# Swapping side chains on a nanobody against DCX01_04480

The target was the UPF0102 protein DCX01_04480 from Bacteroidota, or possibly one domain of it: MPPQRIRTSLKSYVVHPKSTNNVSQHKQQLGKEGEEIATAHLIKEKYKILARNYRSGRAEIDIVAMKDDLIIIVEVKTRETDKYGNPEESVGTGKINMLAQGAEDFMLDKDLHNNVRYDIISIIKNQYKTDVHHLIDAFWPGLY

The starting binder was a 112-residue nanobody: EVQLVESGGGLVQAGGSLRLSCVASGITLNSRLMAWYRQPPGNERDWVATIYKSYILYADSVKGRFTVSRDNAKNTLYLQMNSLEPEDTATYYCWDVRGLIWGQGTLVTVSS

Predicted complex (target, then binder):
Amino acid sequence: MPPQRIRTSLKSYVVHPKSTNNVSQHKQQLGKEGEEIATAHLIKEKYKILARNYRSGRAEIDIVAMKDDLIIIVEVKTRETDKYGNPEESVGTGKINMLAQGAEDFMLDKDLHNNVRYDIISIIKNQYKTDVHHLIDAFWPGLY
Amino acid sequence: EVQLVESGGGLVQAGGSLRLSCVASGITLNSRLMAWYRQPPGNERDWVATIYKSYILYADSVKGRFTVSRDNAKNTLYLQMNSLEPEDTATYYCWDVRGLIWGQGTLVTVSS
């Protein structure tokens, strides 16, 4: 039975217009900062960090962690606002399948046989706040 | 070659204070995710705190007593420990989380 997703209603009033120049660089930097914040959160919650930005073929896993004999595949999503309500469950089937393949590759590379769990860490980061929402057991690959 | 060197440990009476230092070479600590861990005698390493820019997290057991800070000009991470208790006795390590590099540790002994 999948765990129930908890939606946090966090609203912020954004007043400052953003420059449209270098939007790609800004999004890339925001994502990198989000991954560091997610890693700090996982460490606080007693996860062991096994890998960051693990790549195998077309798959890329943001964070691979371990807790209670489980291997946890963590997808990090970082945004500056929650105004538009773009939920974390919108991870597409193609992405889920790539993450599952990446997880299998990681397990083979490390000769690991642990059960695998897939989490999402959703981060809202702007000049006013940094909010971390960890959705445990957030999605399940349909095929193994 | 990345190196982290902790110092500032020693013997202190309960209720006392110490400041630990972690000097880095081979990396720039500015905007790096760093952590403090401690290993009590005969036990596993326990997380103490993390710092990434202004984002700082503490273990519940040390909140309000310990403060992490960074001096970028000296490339040094600090752990200010106040109101020390015997349970704080441990070897303290700094850790470069992204590089997976540990320092050698500095021993803190808190006597009752």
């Amino acid at each position: 039975m999948p765990p129930q997703r908890i939606r946090t209603s966090l609203k912020s009033y954004v007043v400052h217009p953003k420059s449209t120049n270098n939007v790609s660089q800004h999004k890339q930097q925001l994502g990198k900062e989000g991954e560091e914040i997610a890693t700090a959160h996982l460490i606080k919650e007693k996860y062991k960090i096994l890998a960051r930005n693990y790549r195998s073929g077309r798959a890329e896993i943001d964070i691979v962690a371990m807790k209670d004999d489980l291997i946890i595949i963590v997808e990090v999503k970082t945004r500056e606002t929650d105004k538009y309500g773009n939920p974390e469950e919108s991870v597409g089937t193609g992405k889920i399948n790539m993450l599952a393949q990446g997880a299998e590759d990681f397990m083979l590379d490390k000769d690991l046989h642990n059960n695998v769990r897939y989490d999402i860490i959703s981060i809202i980061k702007n000049q006013y706040k940094t909010d971390v929402h960890h959705l445990i057991d957030a999605f399940w690959p349909g095929l193994y | 070659e990345v190196q982290l060197v902790e110092s500032g440990g020693g013997l202190v009476q309960a209720g006392g204070s110490l400041r630990l230092s972690c000097v880095a070479s081979g990396i720039t600590l500015n905007s790096r995710l760093m952590a403090w861990y401690r290993q009590p005698p005969g036990n596993e390493r326990d997380w103490v705190a993390t710092i990434y820019k202004s984002y700082i997290l503490y273990a519940d057991s040390v909140k309000g007593r310990f403060t992490v800070s960074r001096d970028n000009a000296k490339n040094t991470l600090y752990l200010q420990m106040n109101s020390l208790e015997p349970e704080d006795t441990a070897t303290y390590y700094c850790w470069d989380v992204r590089g997976l590099i540990w320092g050698q540790g500095t021993l803190v002994t808190v006597s009752s």

Every structure and binding outcome here was computed, and none was measured. Residues are numbered sequentially along each chain, without an antibody numbering scheme.

The site centred on a target helix, running from the acidic E33 and E36 through a largely hydrophobic stretch (I37, T39, A40, I43) to K44. Beside it lay target strand residues K48 to R52. The nanobody met the helix with all three CDRs and its framework W47. Each trial was made on, and compared with, the best design so far, called the working design.

## Trial 1: S54D/R98S

Binder S54, in CDR2, had no steady contact. R98, in CDR3, formed a salt bridge with target E36 but lay near the like-charged target R52. After S54D/R98S, the binder was predicted to bind tighter, and both swaps were kept.

S98 hydrogen-bonded to target E36, D54 found no partner, and binder Y52 lost target I37. Serine plausibly relieved repulsion while still engaging the glutamate, although D54 may have contributed.

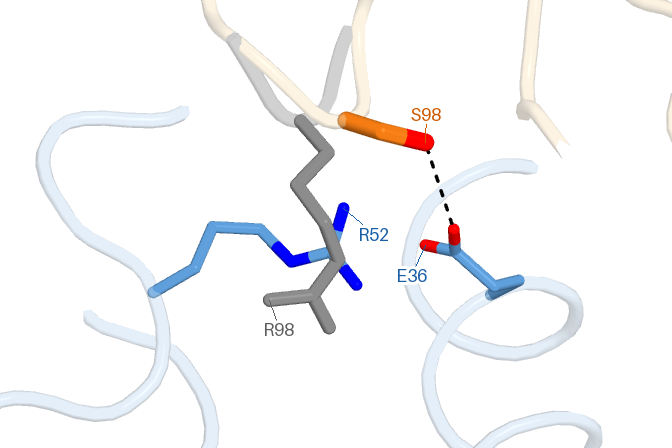
R98S near target E36 and R52, with the old binder laid onto the new pose, the old side chain gray, the new one orange and target residues blue. Each close-up shows one of several predicted models, with close polar atoms joined by dashes; the description keeps to bonds found in a majority of the models.

## Trial 2: D54Q/I56V

Neither D54 nor I56, in the binder's CDR2, touched the target steadily. In the prediction, the D54Q/I56V change seemed to hurt, and it was dropped.

The new side chains stayed free too. Binder W95 gained target I49 while binder Y55 lost target I37, an exchange that does not explain the decline.

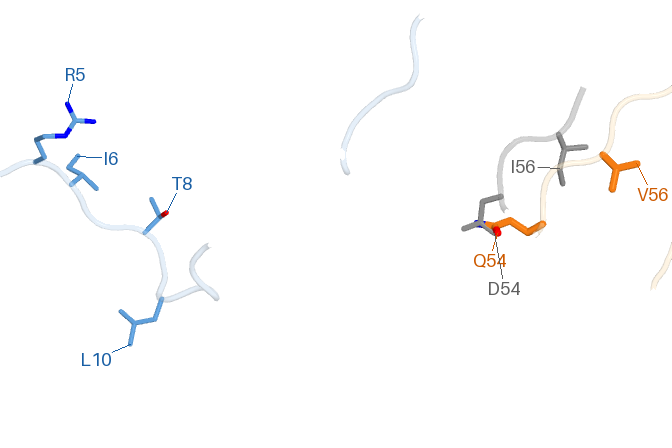
D54Q/I56V with target R5, I6, T8 and L10.

## Trial 3: K53S/V97R

Binder K53, in CDR2, formed a salt bridge with target E33, and V97, in CDR3, rested against target I43. The predicted affinity of K53S/V97R came out far behind the working design, which stayed as it was.

No reliable binding mode emerged. Losing a charge pair or pushing arginine against a hydrophobic patch could each have been responsible.

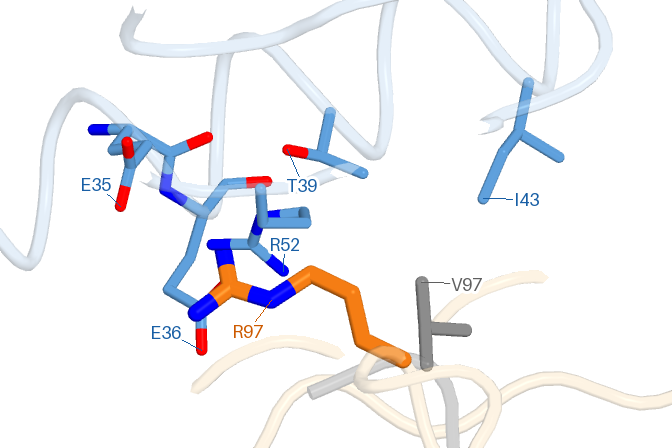
V97R laid onto the earlier pose, with target E36, T39, I43 and R52.

## Trial 4: L57N/S98A

Binder L57, in CDR2, lay against target A40 and K44, while S98 hydrogen-bonded to target E36. The swaps were L57N/S98A. The computed outcome for binding was a large decline, and the pair was discarded.

The nanobody moved, bringing N57 to target L143 and A98 into a backbone hydrogen bond with target V91. Packing on target A40 and I43 was reduced. Either swap might have loosened the original seating.

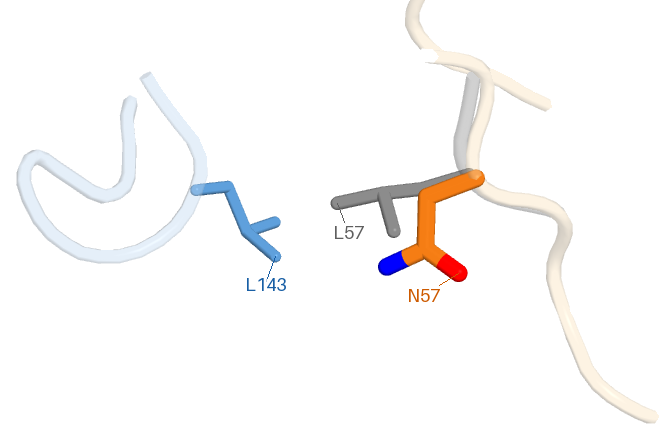
L57N beside target L143, with the old binder laid onto the new pose.

## Trial 5: S31N/Y52E

Binder S31, in CDR1, grazed target E36, and Y52, in CDR2, covered target E33 and E36. After S31N/Y52E, the binder was expected to bind far more loosely, so neither swap was kept.

The variant could not be placed with any certainty. A carboxylate facing two glutamates, in place of a ring, is the likelier cause, though it was not tested alone.

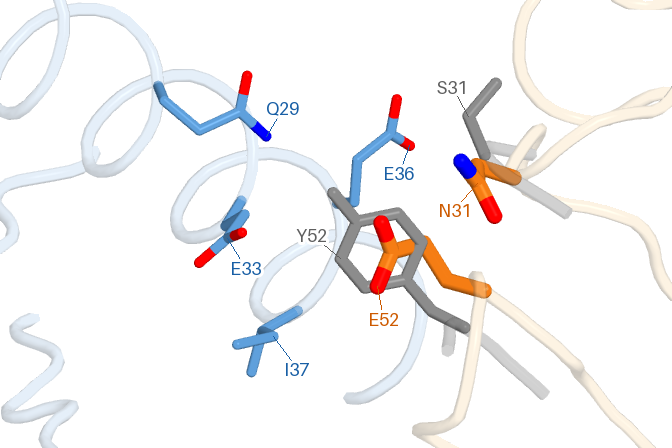
S31N/Y52E with target Q29, E33, E36 and I37.

## Trial 6: L33Y/D54L

Binder L33, in CDR1, nestled against target E36, T39 and A40, whereas D54 had no regular partner. The L33Y/D54L change seemed to hurt modelled binding badly and was set aside.

There was no dependable complex to inspect. Tyrosine may have been too bulky so close to the helix, but a cost from L54 cannot be excluded.

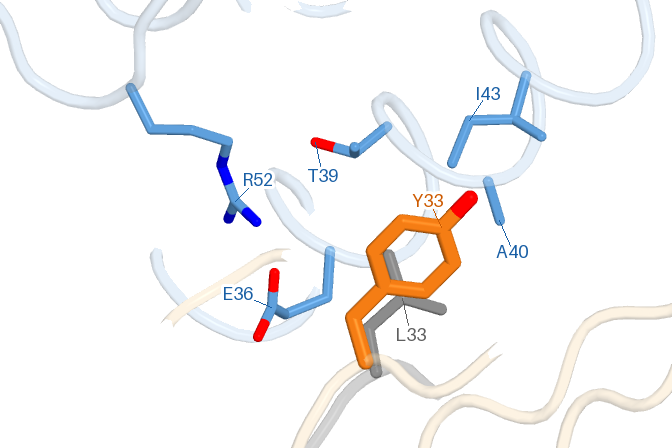
L33Y laid onto the earlier pose, with target E36, T39 and A40.

## Trial 7: Y55F/S98L

Binder Y55, in CDR2, contacted target I37, A40 and T130, and S98 bonded to target E36. The computed affinity of Y55F/S98L fell far behind, leaving the working design unchanged.

In a shifted pose, F55 met target Y13, I37 and T130, while L98 only brushed target E36 and R52. Binder T50 moved from target I43 to A40, which binder L33 lost. Leucine cannot supply serine's hydrogen bond, and that may have let the interface slip.

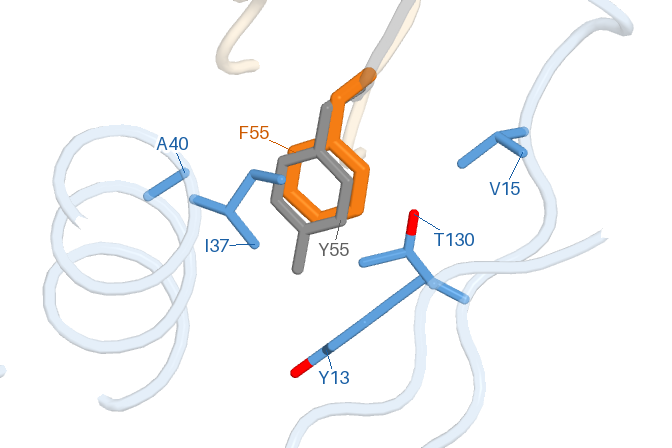
Y55F with target Y13, I37, A40 and T130, the old binder laid onto the new pose.

## Trial 8: Y55F/L57N

Binder Y55 touched target I37, A40 and T130, and L57 touched target A40 and K44. This time the swaps were Y55F/L57N. The predicted outcome for binding was an improvement, and this became the working design.

F55 held target I37 and A40, and N57 kept target K44. Binder Y52, W95 and L100 gained target I37, I49 and A51 respectively, while binder Y37 lost target I43. Added packing on the strand may explain the gain. Both swaps had appeared in losing pairs, which casts suspicion on their earlier partners at position 98.

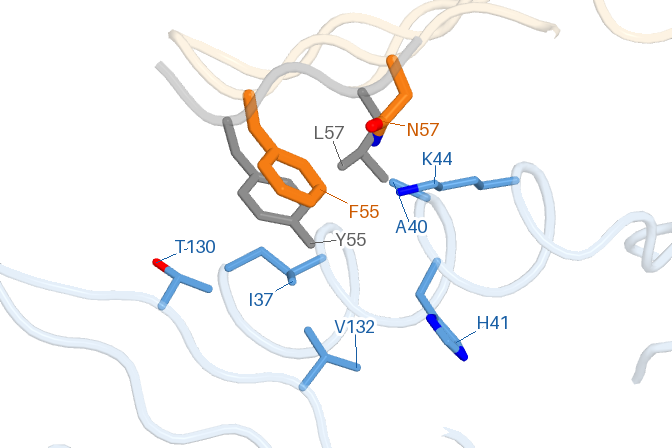
Y55F/L57N with target I37, A40, K44 and T130.

## Trial 9: N30K/R32K

Binder N30 and R32, in CDR1, made no lasting target contact. After N30K/R32K, predicted binding was far looser, and the swaps were dropped.

Neither lysine engaged the target, yet the pose shifted and binder Y52 lost target E33. The original residues may have supported the loop's shape, but the contacts give no direct explanation.

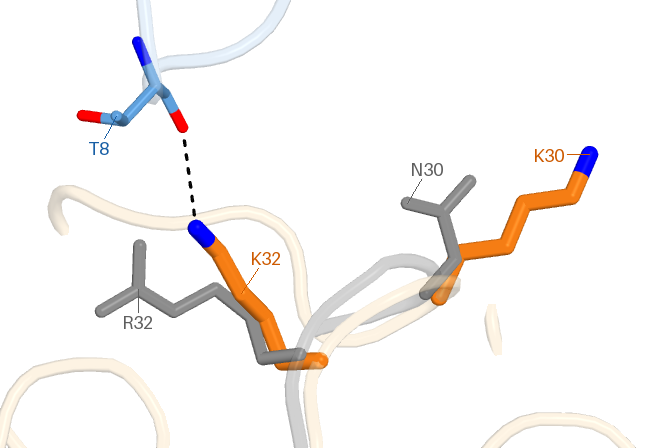
N30K/R32K with target T8.

## Trial 10: L33K/N57Y

Binder L33 sat on target E36, T39 and A40, and N57 leaned on target K44. The L33K/N57Y change seemed to do great harm to predicted binding and was not adopted.

The nanobody's position was unresolved. Burying lysine's charge may have cost more than nearby target E36 could repay, and tyrosine also added bulk at 57.

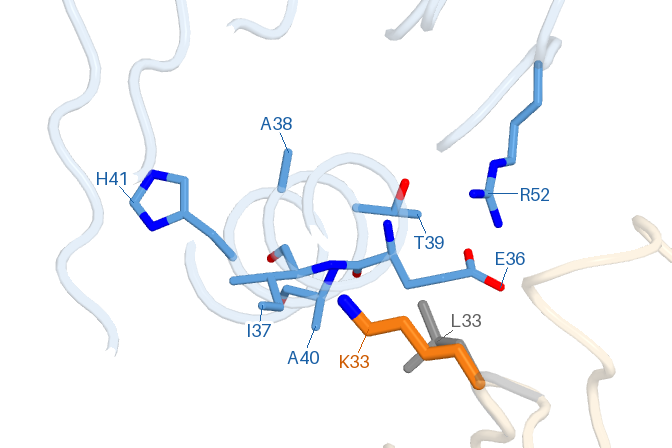
L33K laid onto the earlier pose, with target E36, T39 and A40.

## Trial 11: Y52V/F55G

Binder Y52 spanned target E33, E36 and I37, and F55 covered target I37 and A40. The modelled affinity of Y52V/F55G came out far behind, so both rings stayed.

No convincing arrangement was found. Removing two aromatics at once presumably stripped away much of CDR2's packing against the helix.

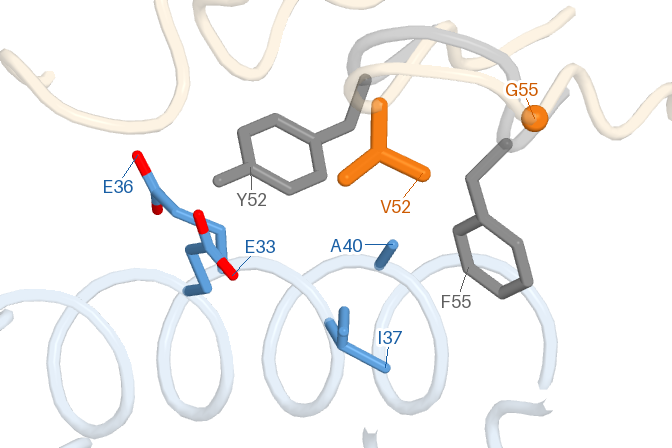
Y52V/F55G laid onto the earlier pose, with target E33, E36, I37 and A40.

## Trial 12: Y52T/L100P

Binder Y52 lay along target E33, E36 and I37, while L100, in CDR3, touched target A51 and R52. The swaps were Y52T/L100P. The expected outcome for binding was a steep decline, and the working design stood.

The complex was too uncertain to read. Threonine probably lacked the ring's reach, and proline may have distorted the CDR3 backbone.

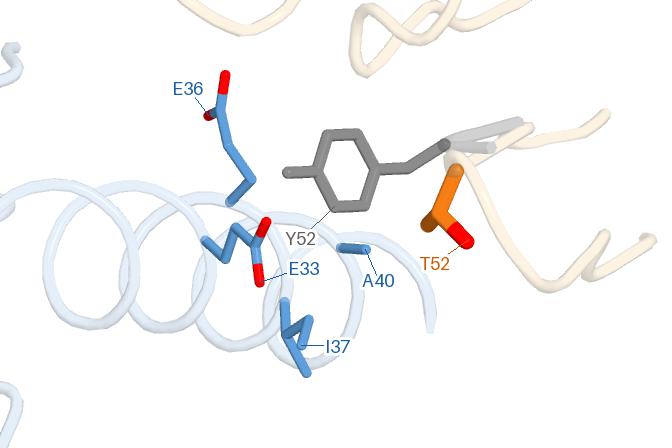
Y52T laid onto the earlier pose, with target E33, E36 and I37.

## Trial 13: L33I/Y52D

Binder L33 and Y52 both touched target E36 and together covered the helix from E33 to A40. After L33I/Y52D, the binder was predicted to bind far more loosely, and the pair was rejected.

It had no well-defined placement. Aspartate beside acidic residues looks the harsher swap, although isoleucine's branching close to the backbone could also matter.

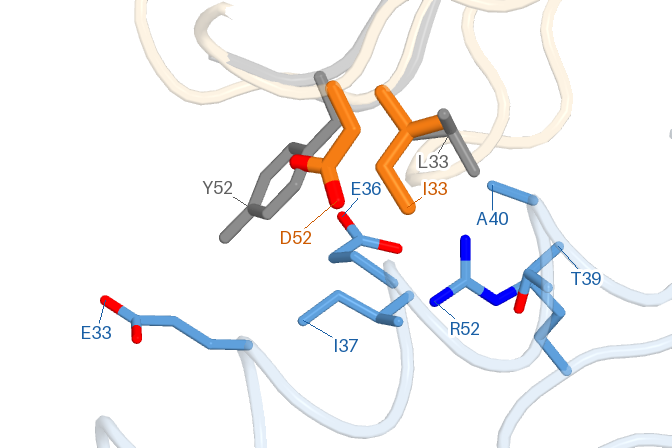
L33I/Y52D laid onto the earlier pose, with target E33, E36, T39 and A40.

## Trial 14: L33F/T50R

Binder L33 contacted target E36, T39 and A40, and T50, in CDR2, contacted target I43. The L33F/T50R change seemed to hurt computed binding severely and was discarded.

No trustworthy pose resulted. Both swaps added bulk at the centre of the interface, so crowding is a reasonable guess.

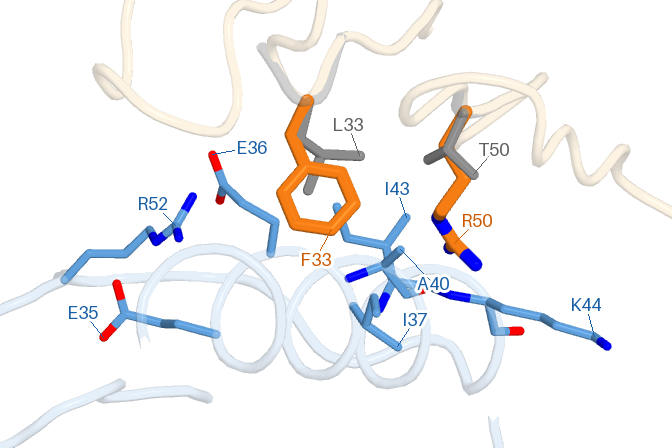
L33F/T50R laid onto the earlier pose, with target E36, A40, I43 and K44.

## Trial 15: Y52F/S98A

Binder Y52 rested on target E33, E36 and I37, and S98 hydrogen-bonded to target E36. The predicted affinity of Y52F/S98A came out behind the working design, which was retained.

F52 preserved the ring's contacts, but A98 only skimmed target E36 and R52, and binder L33 lost target A40. That same loss accompanied both earlier replacements of S98, suggesting that its hydroxyl helped seat the binder. Tyrosine's hydroxyl may have counted too.

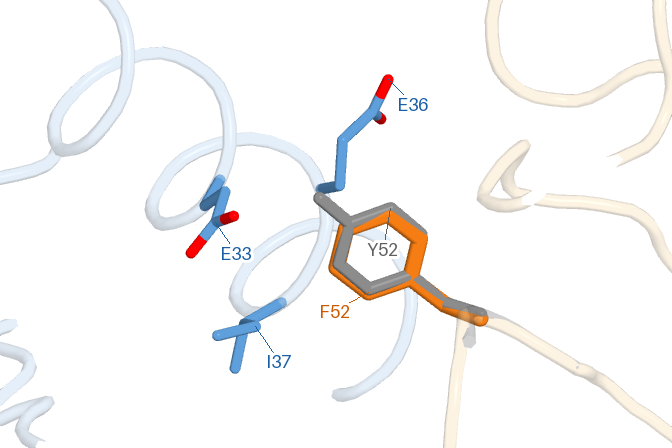
Y52F with target E33, E36 and I37.

## Trial 16: T50N/L100Y

Binder T50 touched target I43, and L100 touched target A51 and R52. The swaps were T50N/L100Y. The modelled outcome for binding was a large decline, and neither was carried forward.

The binding mode was left undetermined. Asparagine may have been too polar for target I43, or tyrosine too large against the strand.

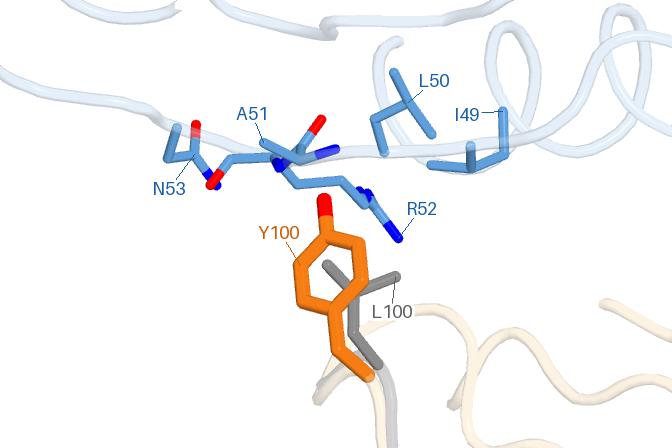
L100Y laid onto the earlier pose, with target I49, A51 and R52.

## Trial 17: L33D/Y52K

Binder L33 met target E36, T39 and A40, and Y52 met target E33, E36 and I37. After L33D/Y52K, binding was expected to be far weaker, and the working design stayed.

No credible complex appeared. Lysine might complement the glutamates, but any benefit was probably outweighed by lost packing and an aspartate near target E36.

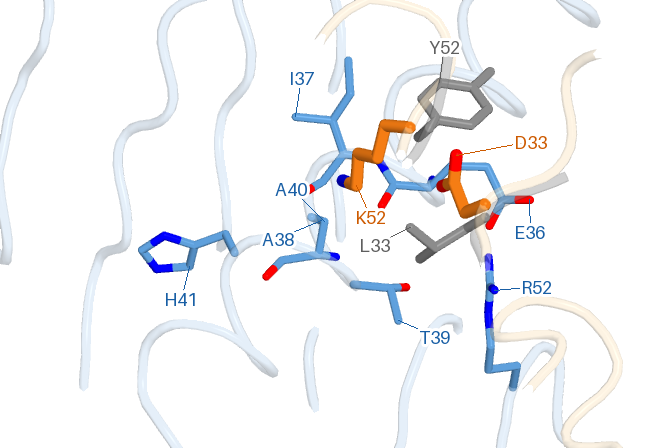
L33D/Y52K laid onto the earlier pose, with target E36, I37, T39 and A40.

## Trial 18: T50F/W95I

Binder T50 lay against target I43, and W95, in CDR3, against target I49. The T50F/W95I change seemed to hurt predicted binding and was not kept.

F50 reached target A40 and I43, while I95 had no steady contact. The pose shifted: binder D46 formed a salt bridge with target K46, binder W47 hydrogen-bonded to the backbone of target I43, and binder L100 gained target I49. Meanwhile, binder L33 lost target E36 and binder Y52 lost target E33. The new contacts apparently did not make up for those given up.

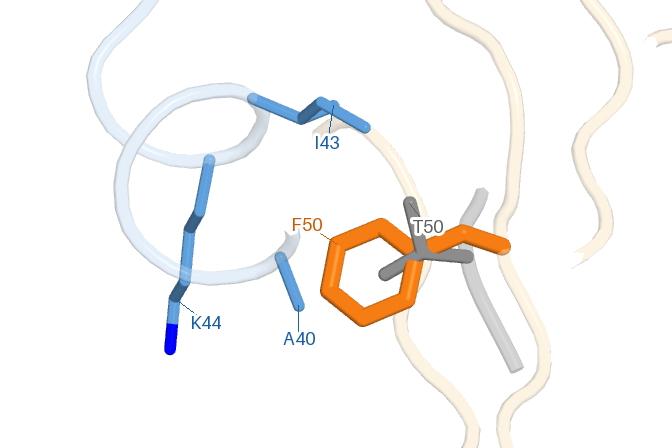
T50F with target A40, I43 and K44.

## The best design and what the target favors

The best design came from trial 8. It carried S54D/Y55F/L57N/R98S and was predicted to bind far better than the start, with a well-defined modelled interface.

Its sequence was: EVQLVESGGGLVQAGGSLRLSCVASGITLNSRLMAWYRQPPGNERDWVATIYKDFINYADSVKGRFTVSRDNAKNTLYLQMNSLEPEDTATYYCWDVSGLIWGQGTLVTVSS

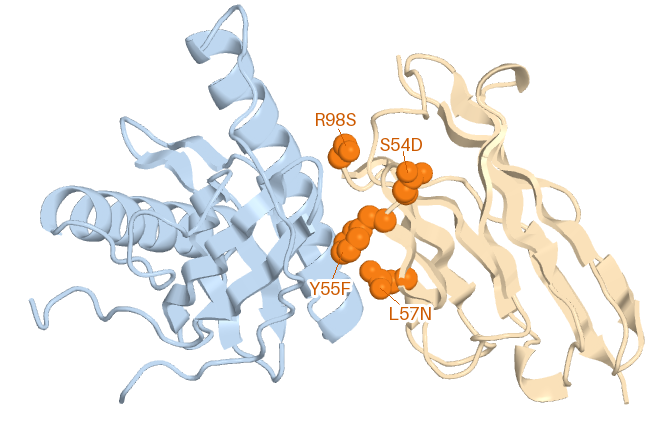
The whole final complex, with the target pale blue, the binder pale orange and side chains that differ from the start as orange spheres.

The predictions favor close hydrophobic packing along the target helix. On the binder, that means leucine at 33 against target E36, T39 and A40, tyrosine at 52 across target E33, E36 and I37, and phenylalanine at 55 over target I37 and A40. Binder W47, T50 and V97 surround target I43, while binder W95 and L100 extend the packing to target I49, A51 and R52.

Around that core, they favor a small hydrogen-bonding serine at binder 98 for target E36 and lysine at 53 for target E33, and they accept asparagine at 57 beside target K44. A salt bridge from binder E44 to target K48 and a backbone hydrogen bond from binder V97 to target R52 complete the interface.

Because the swaps came in pairs, these individual preferences remain inferences. With that caution, the predictions argue against charge or extra bulk at binder 33 and 50, removing the ring at 52, and giving up the hydrogen bond at 98. They also discourage treating CDR1 positions as free to change merely because they do not touch the target.